Aromatic packing and polar contacts between a nanobody and a bacterial cytoplasmic protein

A surface that mixes aromatic rings, acidic side chains and exposed backbone poses a double problem: a binder has to cover the greasy parts while replacing the water it strips from the polar ones. The target here, a bacterial cytoplasmic protein or possibly one domain of it, offered such a surface, built mostly from loops. The binder was a nanobody.

Target sequence: MINHFEEAHRFSRFNRKSLESDSTCGCFYCIEIYHPEKIDDWADEDENTAICPYCGIDSVIGESSGYPITKEFLKSMHEVWF

Starting nanobody: QVQLQESGGGLVQPGGSLRLSCAASGSPLSLYVNGWYRQVPGKERELVATITTRGKTIFADSARGRFTISRGNAKNTVYLQMNNLKPEDTAVYYCWSVKSGYIYEMTWGQGTQVTVSS

Backbone model:
Amino acid sequence: MINHFEEAHRFSRFNRKSLESDSTCGCFYCIEIYHPEKIDDWADEDENTAICPYCGIDSVIGESSGYPITKEFLKSMHEVWF
Amino acid sequence: QVQLQESGGGLVQPGGSLRLSCAASGSPLSLYVNGWYRQVPGKERELVATITTRGKTIFADSARGRFTISRGNAKNTVYLQMNNLKPEDTAVYYCWSVKSGYIYEMTWGQGTQVTVSS
């Protein structure tokens, strides 16, 4: 069985380019959903990994991941990763 | 691995102030994102305040303007200063630390009760 909540995590890393073309993203730590334009800080040397503007954790995925950006999905990811 | 010990909760009248402390051992807090969340029984937890590894502070709307968060590197401690407290701030407050990267190392404390009532 494929665990989509585990697989979705890879879209939280090095996701700046993907997020720039998205209109919706969400954080699986704090469960906030917002437009990627709200993101004002980026992690790592290349500044390519999003930091959630509401909680400060690098746990943001966008709609370009192919996973639903819903509170239900993000909460399930939270339970797996946190 | 970091370990967290909370203090500073208690009973306070509306309009009063409290300062919560979260003392860490095992690792420097500067390597972590640190924060506080609170929970009222029967409700989902609410993120209250965060301080990032670079020192950026983030507040929930309910706390903005009344609460401040700071990190004392010499004491390896994160503080939550709560001013102008309201009955709605009554909750158990938990400090937490997350070391970011490919694997999240999350730690949180046991919680400290804050009660605001006349």
């Amino acid at each position: 069985m494929i665990n989509h909540f585990e697989e979705a995590h890879r879209f939280s890393r090095f996701n700046r380019k993907s997020l720039e073309s998205d209109s919706t993203c969400g954080c699986f730590y704090c469960i906030e959903i917002y437009h990627p334009e709200k993101i004002d800080d980026w992690a790592d040397e290349d500044e390519n990994t999003a930091i959630c503007p509401y909680c400060g954790i690098d746990s943001v995925i966008g709609e370009s991941s192919g996973y639903p950006i819903t509170k239900e999905f993000l909460k399930s990811m939270h339970e797996v990763w946190f | 691995q970091v370990q967290l010990q909370e203090s500073g909760g208690g009973l306070v009248q509306p309009g009063g102030s409290l300062r919560l402390s979260c003392a860490a051992s095992g690792s420097p807090l500067s390597l972590y994102v640190n924060g506080w969340y609170r929970q009222v029984p029967g409700k989902e937890r609410e993120l209250v305040a965060t301080i990032t590894t670079r020192g950026k502070t983030i507040f929930a709307d309910s706390a903005r303007g009344r609460f401040t968060i700071s990190r004392g590197n010499a004491k390896n401690t994160v503080y939550l200063q709560m001013n102008n407290l309201k009955p709605e701030d009554t909750a158990v407050y938990y400090c937490w630390s997350v070391k970011s990267g490919y694997i999240y190392e999350m730690t949180w404390g046991q919680g400290t009760q804050v009660t605001v009532s006349s």

All structures and binding effects came from computation, and none was measured. Residues are numbered sequentially along each chain, without an antibody numbering scheme. Every edit was made to the nanobody, and each trial was compared with the baseline, the best design up to that point.

The first trial, I to W at position 58 in CDR2, gave a large predicted loss. The isoleucine had rested against the target's Y54 and C55. With tryptophan the complex could not be placed reliably, so the cause is uncertain, though the indole may have been too bulky for this loop.

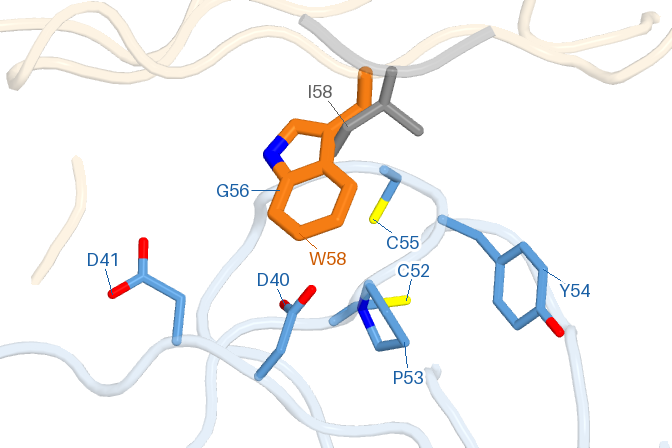
I to W at position 58 near target P53, Y54 and C55, with the old side chain gray, the new one orange and target residues blue. These views use one predicted model apiece and draw its polar contacts as dashes; some don't hold up in repeat predictions, and the text doesn't count them.

Trial 2 combined K to E at position 56 in CDR2 with Y to L at position 102 and Y to K at position 104 in CDR3, and came out far behind in the prediction. The binder's K56 had formed a salt bridge with target D40, while its Y102 only grazed the surface. Its Y104 had nestled among target H9, F28, I57, D58, W81 and F82, hydrogen bonding to the D58 backbone. No dependable binding arrangement emerged. An acid facing an acid and a charge in an aromatic pocket were both plausible causes.

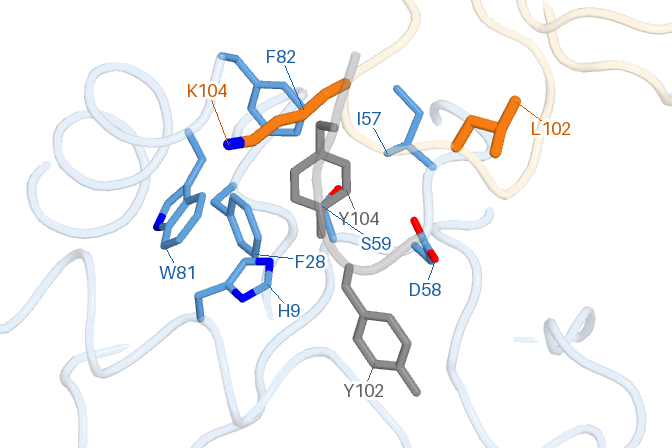
Y to K at position 104 and Y to L at position 102, with target H9, F28, W81 and F82.

A large predicted loss also followed trial 3, which made three CDR3 edits: S to F at position 100, Y to M at position 102 and Y to R at position 104. The model again could not settle on a complex. Phenylalanine could not reproduce the serine's hydrogen bond to target D58, and a cation again replaced the ring at 104, but the effects could not be separated.

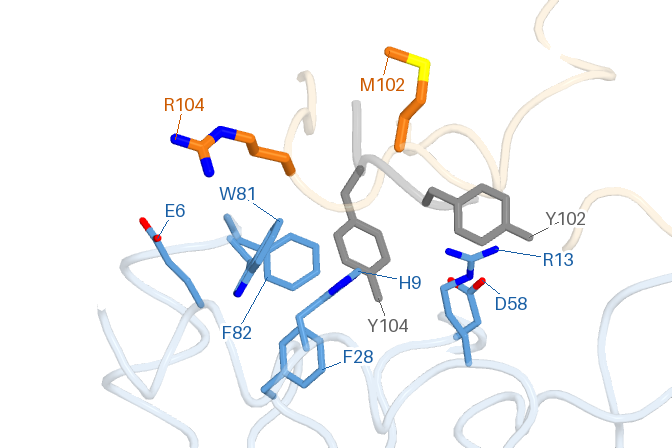
Y to R at position 104 and Y to M at position 102, with target H9, F28, D58 and W81.

Trial 4, Y to V at position 104 alone, came out behind in the prediction. Valine still touched the target's W81 and F82 but lost H9, F28, I57 and D58. A small hydrophobic group apparently filled too little of the pocket.

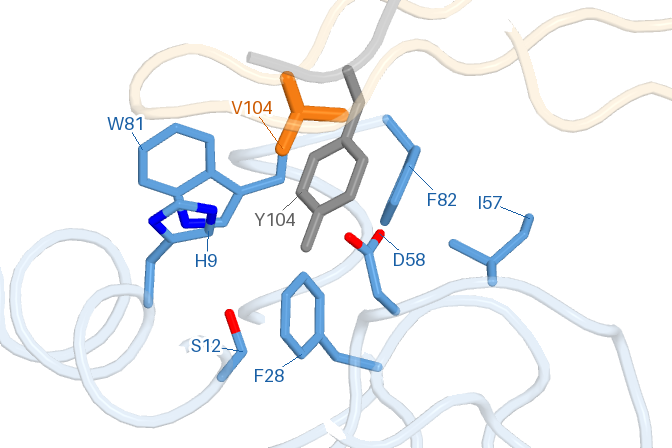
Y to V at position 104, with target F28, W81 and F82.

With Y to F at position 104, trial 5 left the prediction essentially unchanged, and the tyrosine stayed. Phenylalanine kept the target's H9, F28, W81 and F82 while giving up I57 and D58, including the backbone hydrogen bond. Together with the valine result, this suggested that the ring mattered more than its hydroxyl.

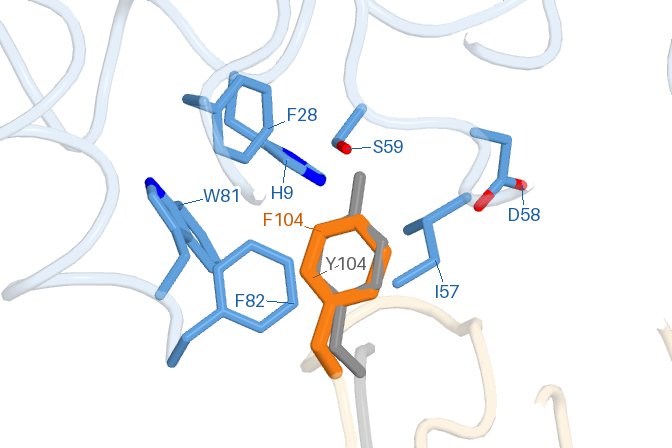
Y to F at position 104, with target H9, F28, W81 and F82.

In trial 6, Y to R at position 102 brought a predicted gain and was carried forward. The contacts offered little explanation: tyrosine had skimmed target H9, R13 and W81, and arginine only brushed W81. Elsewhere the binder's V98 reached target Y29, and its V33 lost touch with target G56.

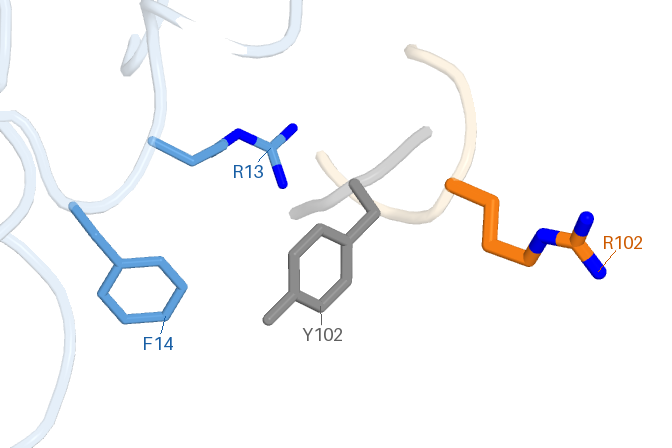
Y to R at position 102, with target R13 and F14.

Trial 7 made four edits: V to T at position 33 in CDR1, R to N at position 54 in CDR2, and Y to W at position 104 and M to E at position 106 in CDR3. It came out ahead in the prediction and became the baseline. Threonine, similar in shape to valine, kept the contact with target I57 and added a hydrogen bond to the G56 backbone. The arginine had hardly engaged the target in the preceding baseline, whereas the shorter asparagine hydrogen bonded to target D41 and the W42 backbone.

Tryptophan retained the aromatic neighbors of position 104, traded target I57 for S59 and hydrogen bonded to D58. Glutamate gave up the methionine's contact with target F82 but both touched Y29 and hydrogen bonded to it. The binder's T52 and W96 also gained hydrogen bonds, to target D41 and Y29 respectively, while its E44 lost a salt bridge to target K75. Better pairing of polar groups may explain the gain, though no single edit could claim it.

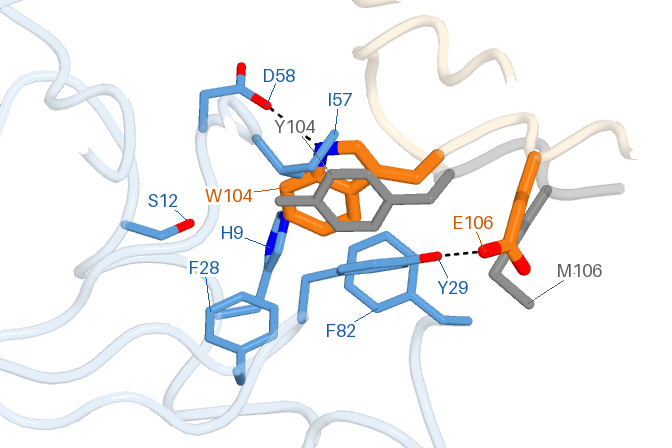
Y to W at position 104 and M to E at position 106, with target F28, Y29, D58 and F82.

Trial 8, E to P at position 106, fell far behind in the prediction. Proline touched the target's F82 but gave up Y29 entirely. It has no polar side chain to meet the phenol, and its ring may also have strained the binder's backbone.

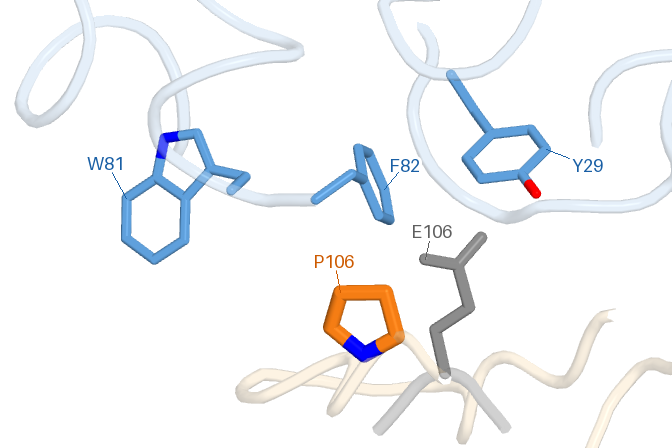
E to P at position 106, with target Y29, W81 and F82.

E to L at position 106, in trial 9, likewise produced a large predicted loss. Leucine lay against target Y29 and F82, much as methionine once had, but could not hydrogen bond. The binder's W96 also let go of Y29, and new packing by its Y37 and I103 did not compensate. Both replacements suggested that this baseline relied on glutamate as a polar partner for the target's Y29.

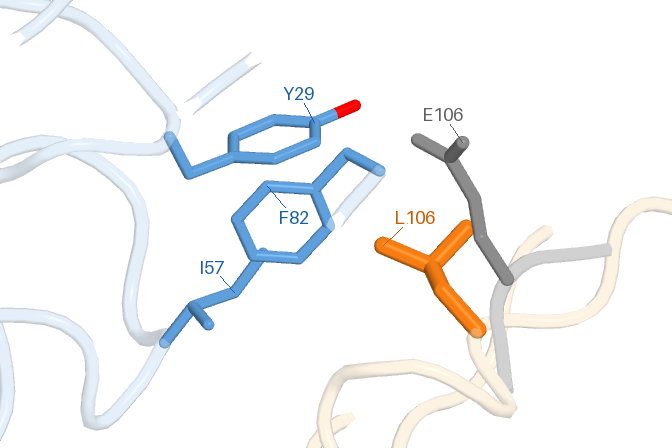
E to L at position 106, with target Y29, I57 and F82.

Trial 10, R to F at position 102, was about level in the prediction, so arginine remained. The ring settled against the target's H9, R10 and R13, where arginine had made only glancing contacts. Extra packing at this apparently peripheral spot bought nothing evident.

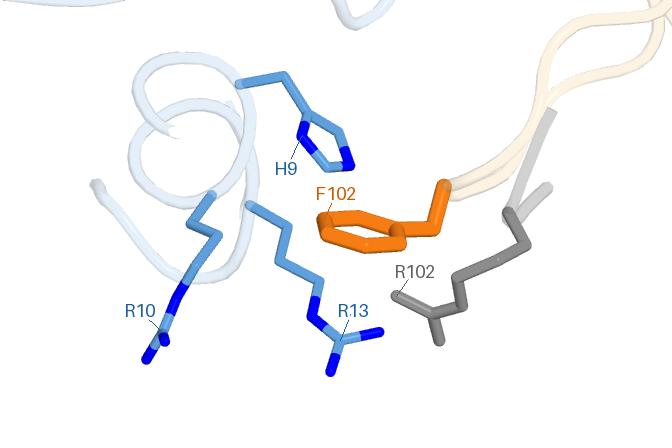
R to F at position 102, with target H9, R10 and R13.

The prediction put trial 11, I to E at position 58, far behind. In this baseline the isoleucine lay on the target's P53 and Y54, and with glutamate no trustworthy complex was found. Burying a carboxylate against those largely nonpolar rings would probably be costly.

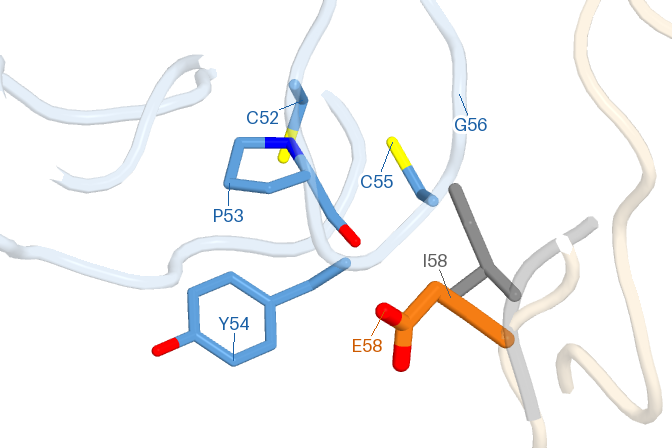
I to E at position 58, with target P53, Y54 and C55.

Trial 12 joined T to I at position 50 and T to L at position 52, both in CDR2, with W to S at position 96 in CDR3, for a large predicted loss. Isoleucine still touched target C55 but lacked the threonine's hydrogen bond to its backbone. Leucine exchanged a hydrogen bond to target D41 for packing on G56. Serine made no lasting contact where tryptophan had engaged target Y29 and I57. A new salt bridge from binder K56 to target D41 did not rescue the design, and any of the three edits could have done the damage.

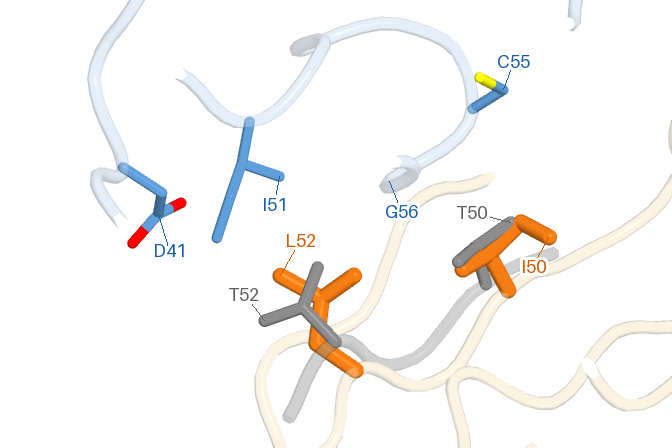
T to L at position 52 and T to I at position 50, with target D41, I51, C55 and G56.

I to P at position 58 left trial 13 far behind in the prediction. Proline kept the target's P53 but lost Y54, and may have disturbed the binder's strand. With a larger, a charged and a cyclic replacement all faring poorly, this position appeared to need a medium-sized hydrophobic side chain.

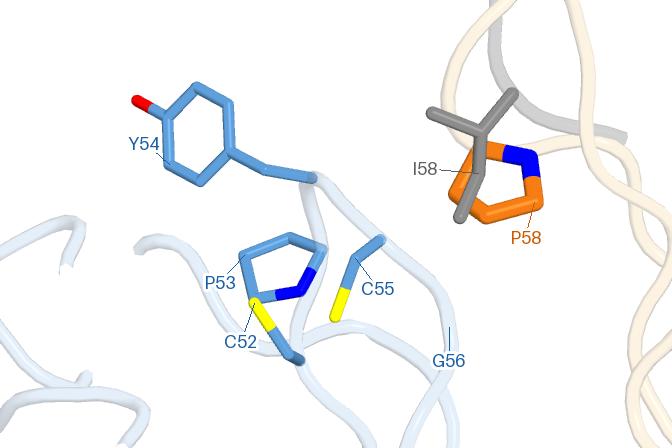
I to P at position 58, with target P53, Y54 and C55.

Trial 14 changed S to M at position 100, G to R at position 101 and R to E at position 102, with no appreciable predicted change, and was not kept. Methionine replaced the serine's hydrogen bond to target D58 with packing on I51, I57 and D58. Arginine reached target D44 and hydrogen bonded to D58 through its own backbone, while glutamate formed a salt bridge with target R13. This stretch of CDR3 seemed to accept different chemistry, although gains and losses may have canceled.

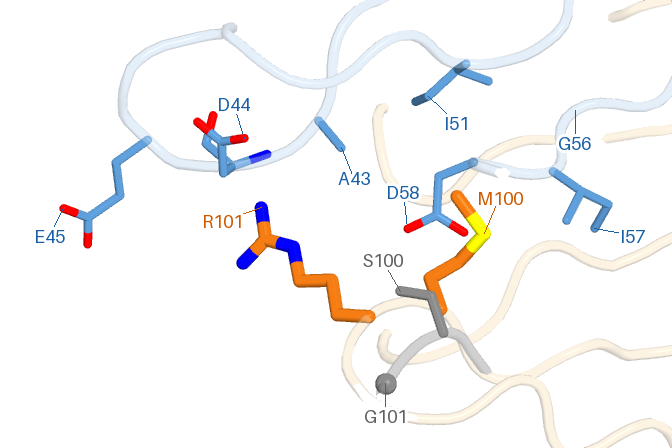
S to M at position 100 and G to R at position 101, with target D44, I51, I57 and D58.

Trial 15, R to Y at position 102, roughly tied in the prediction, and the baseline stood. Like phenylalanine, tyrosine leaned on the target's H9, R10 and R13. Since this reversed the edit of trial 6 without a clear cost, arginine's earlier advantage may have depended on the surrounding residues.

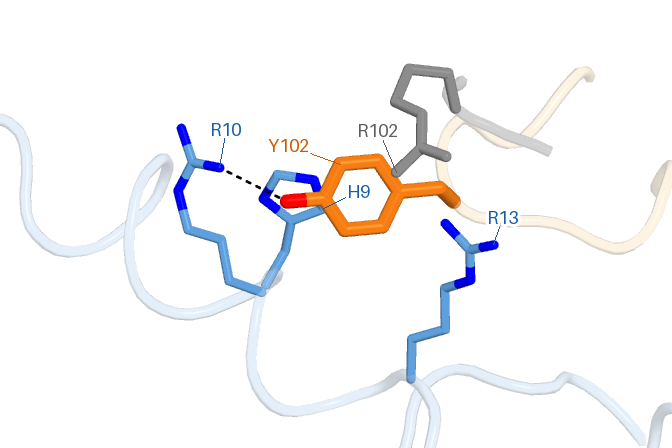
R to Y at position 102, with target H9, R10 and R13.

In trial 16, V to Y at position 98 in CDR3 led to a large predicted loss. Tyrosine preserved the valine's contact with target I57 and added a hydrogen bond to D58. However, the binder's W104 lost its own bond to D58 and its contact with H9, and its T33 lost target I57. The larger side chain probably crowded its neighbors, so that a new hydrogen bond came at the expense of an existing one.

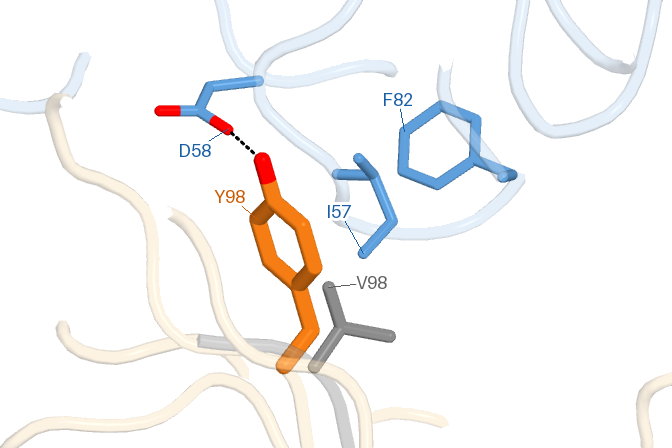
V to Y at position 98, with target I57, D58 and F82.

Trial 17 combined L to S at position 31 in CDR1, T to L at position 53 in CDR2 and I to P at position 103 in CDR3. It came out ahead in the prediction, and all three edits were kept. Positions 31 and 53 had no persistent target contact before or after. Proline packed against target W81, where isoleucine had held no stable contact. The neighboring R102 took over target H9 from W104 and hydrogen bonded to the side chain and backbone of target S12. Proline may have stiffened the loop in a useful shape, but it was never tested alone.

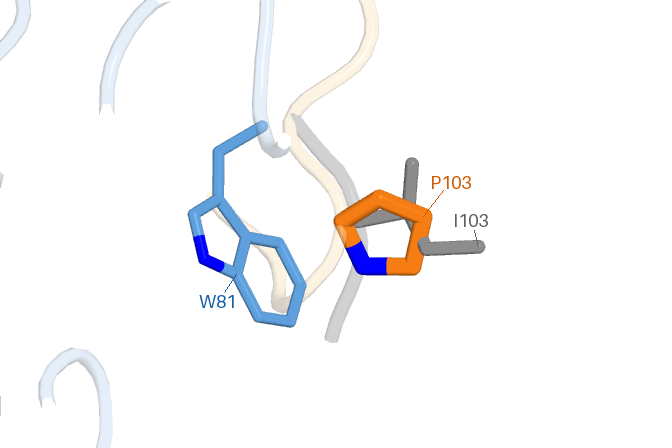
I to P at position 103, with target W81.

That design was the best overall. It carried the edits of trials 6, 7 and 17, had a confidently modelled interface and came out far ahead of the starting nanobody in the prediction.

Final nanobody: QVQLQESGGGLVQPGGSLRLSCAASGSPLSSYTNGWYRQVPGKERELVATITLNGKTIFADSARGRFTISRGNAKNTVYLQMNNLKPEDTAVYYCWSVKSGRPWEETWGQGTQVTVSS

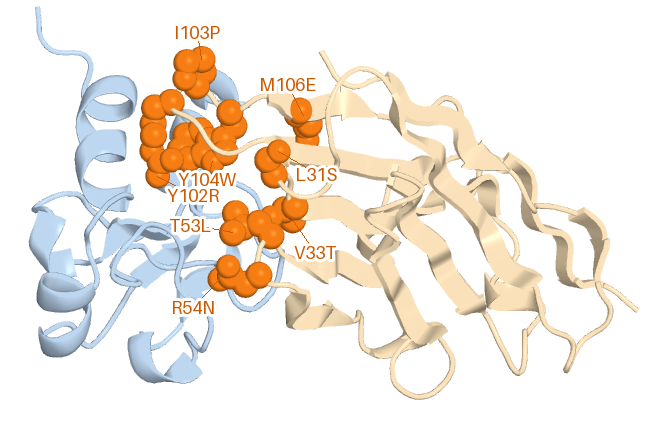
The whole final complex, with the target pale blue, the binder pale orange and side chains that differ from the start as orange spheres.

For this target, the predictions favored a large aromatic side chain at binder position 104, set among target F28, W81 and F82, and a glutamate at 106 that joined binder W96 in hydrogen bonding to target Y29. They favored isoleucine at 58 against target P53 and Y54, and a compact valine at 98 against target I57. Small polar residues at 33, 50, 52 and 54 met target D41 and exposed loop backbone, although their support came only from combined edits. Position 102 was comparatively tolerant, and proline at 103 belonged to the best combination. The choices to avoid were a small side chain, and probably a positive charge, at 104, leucine or proline at 106, bulk at 98, and bulk, charge or proline at 58.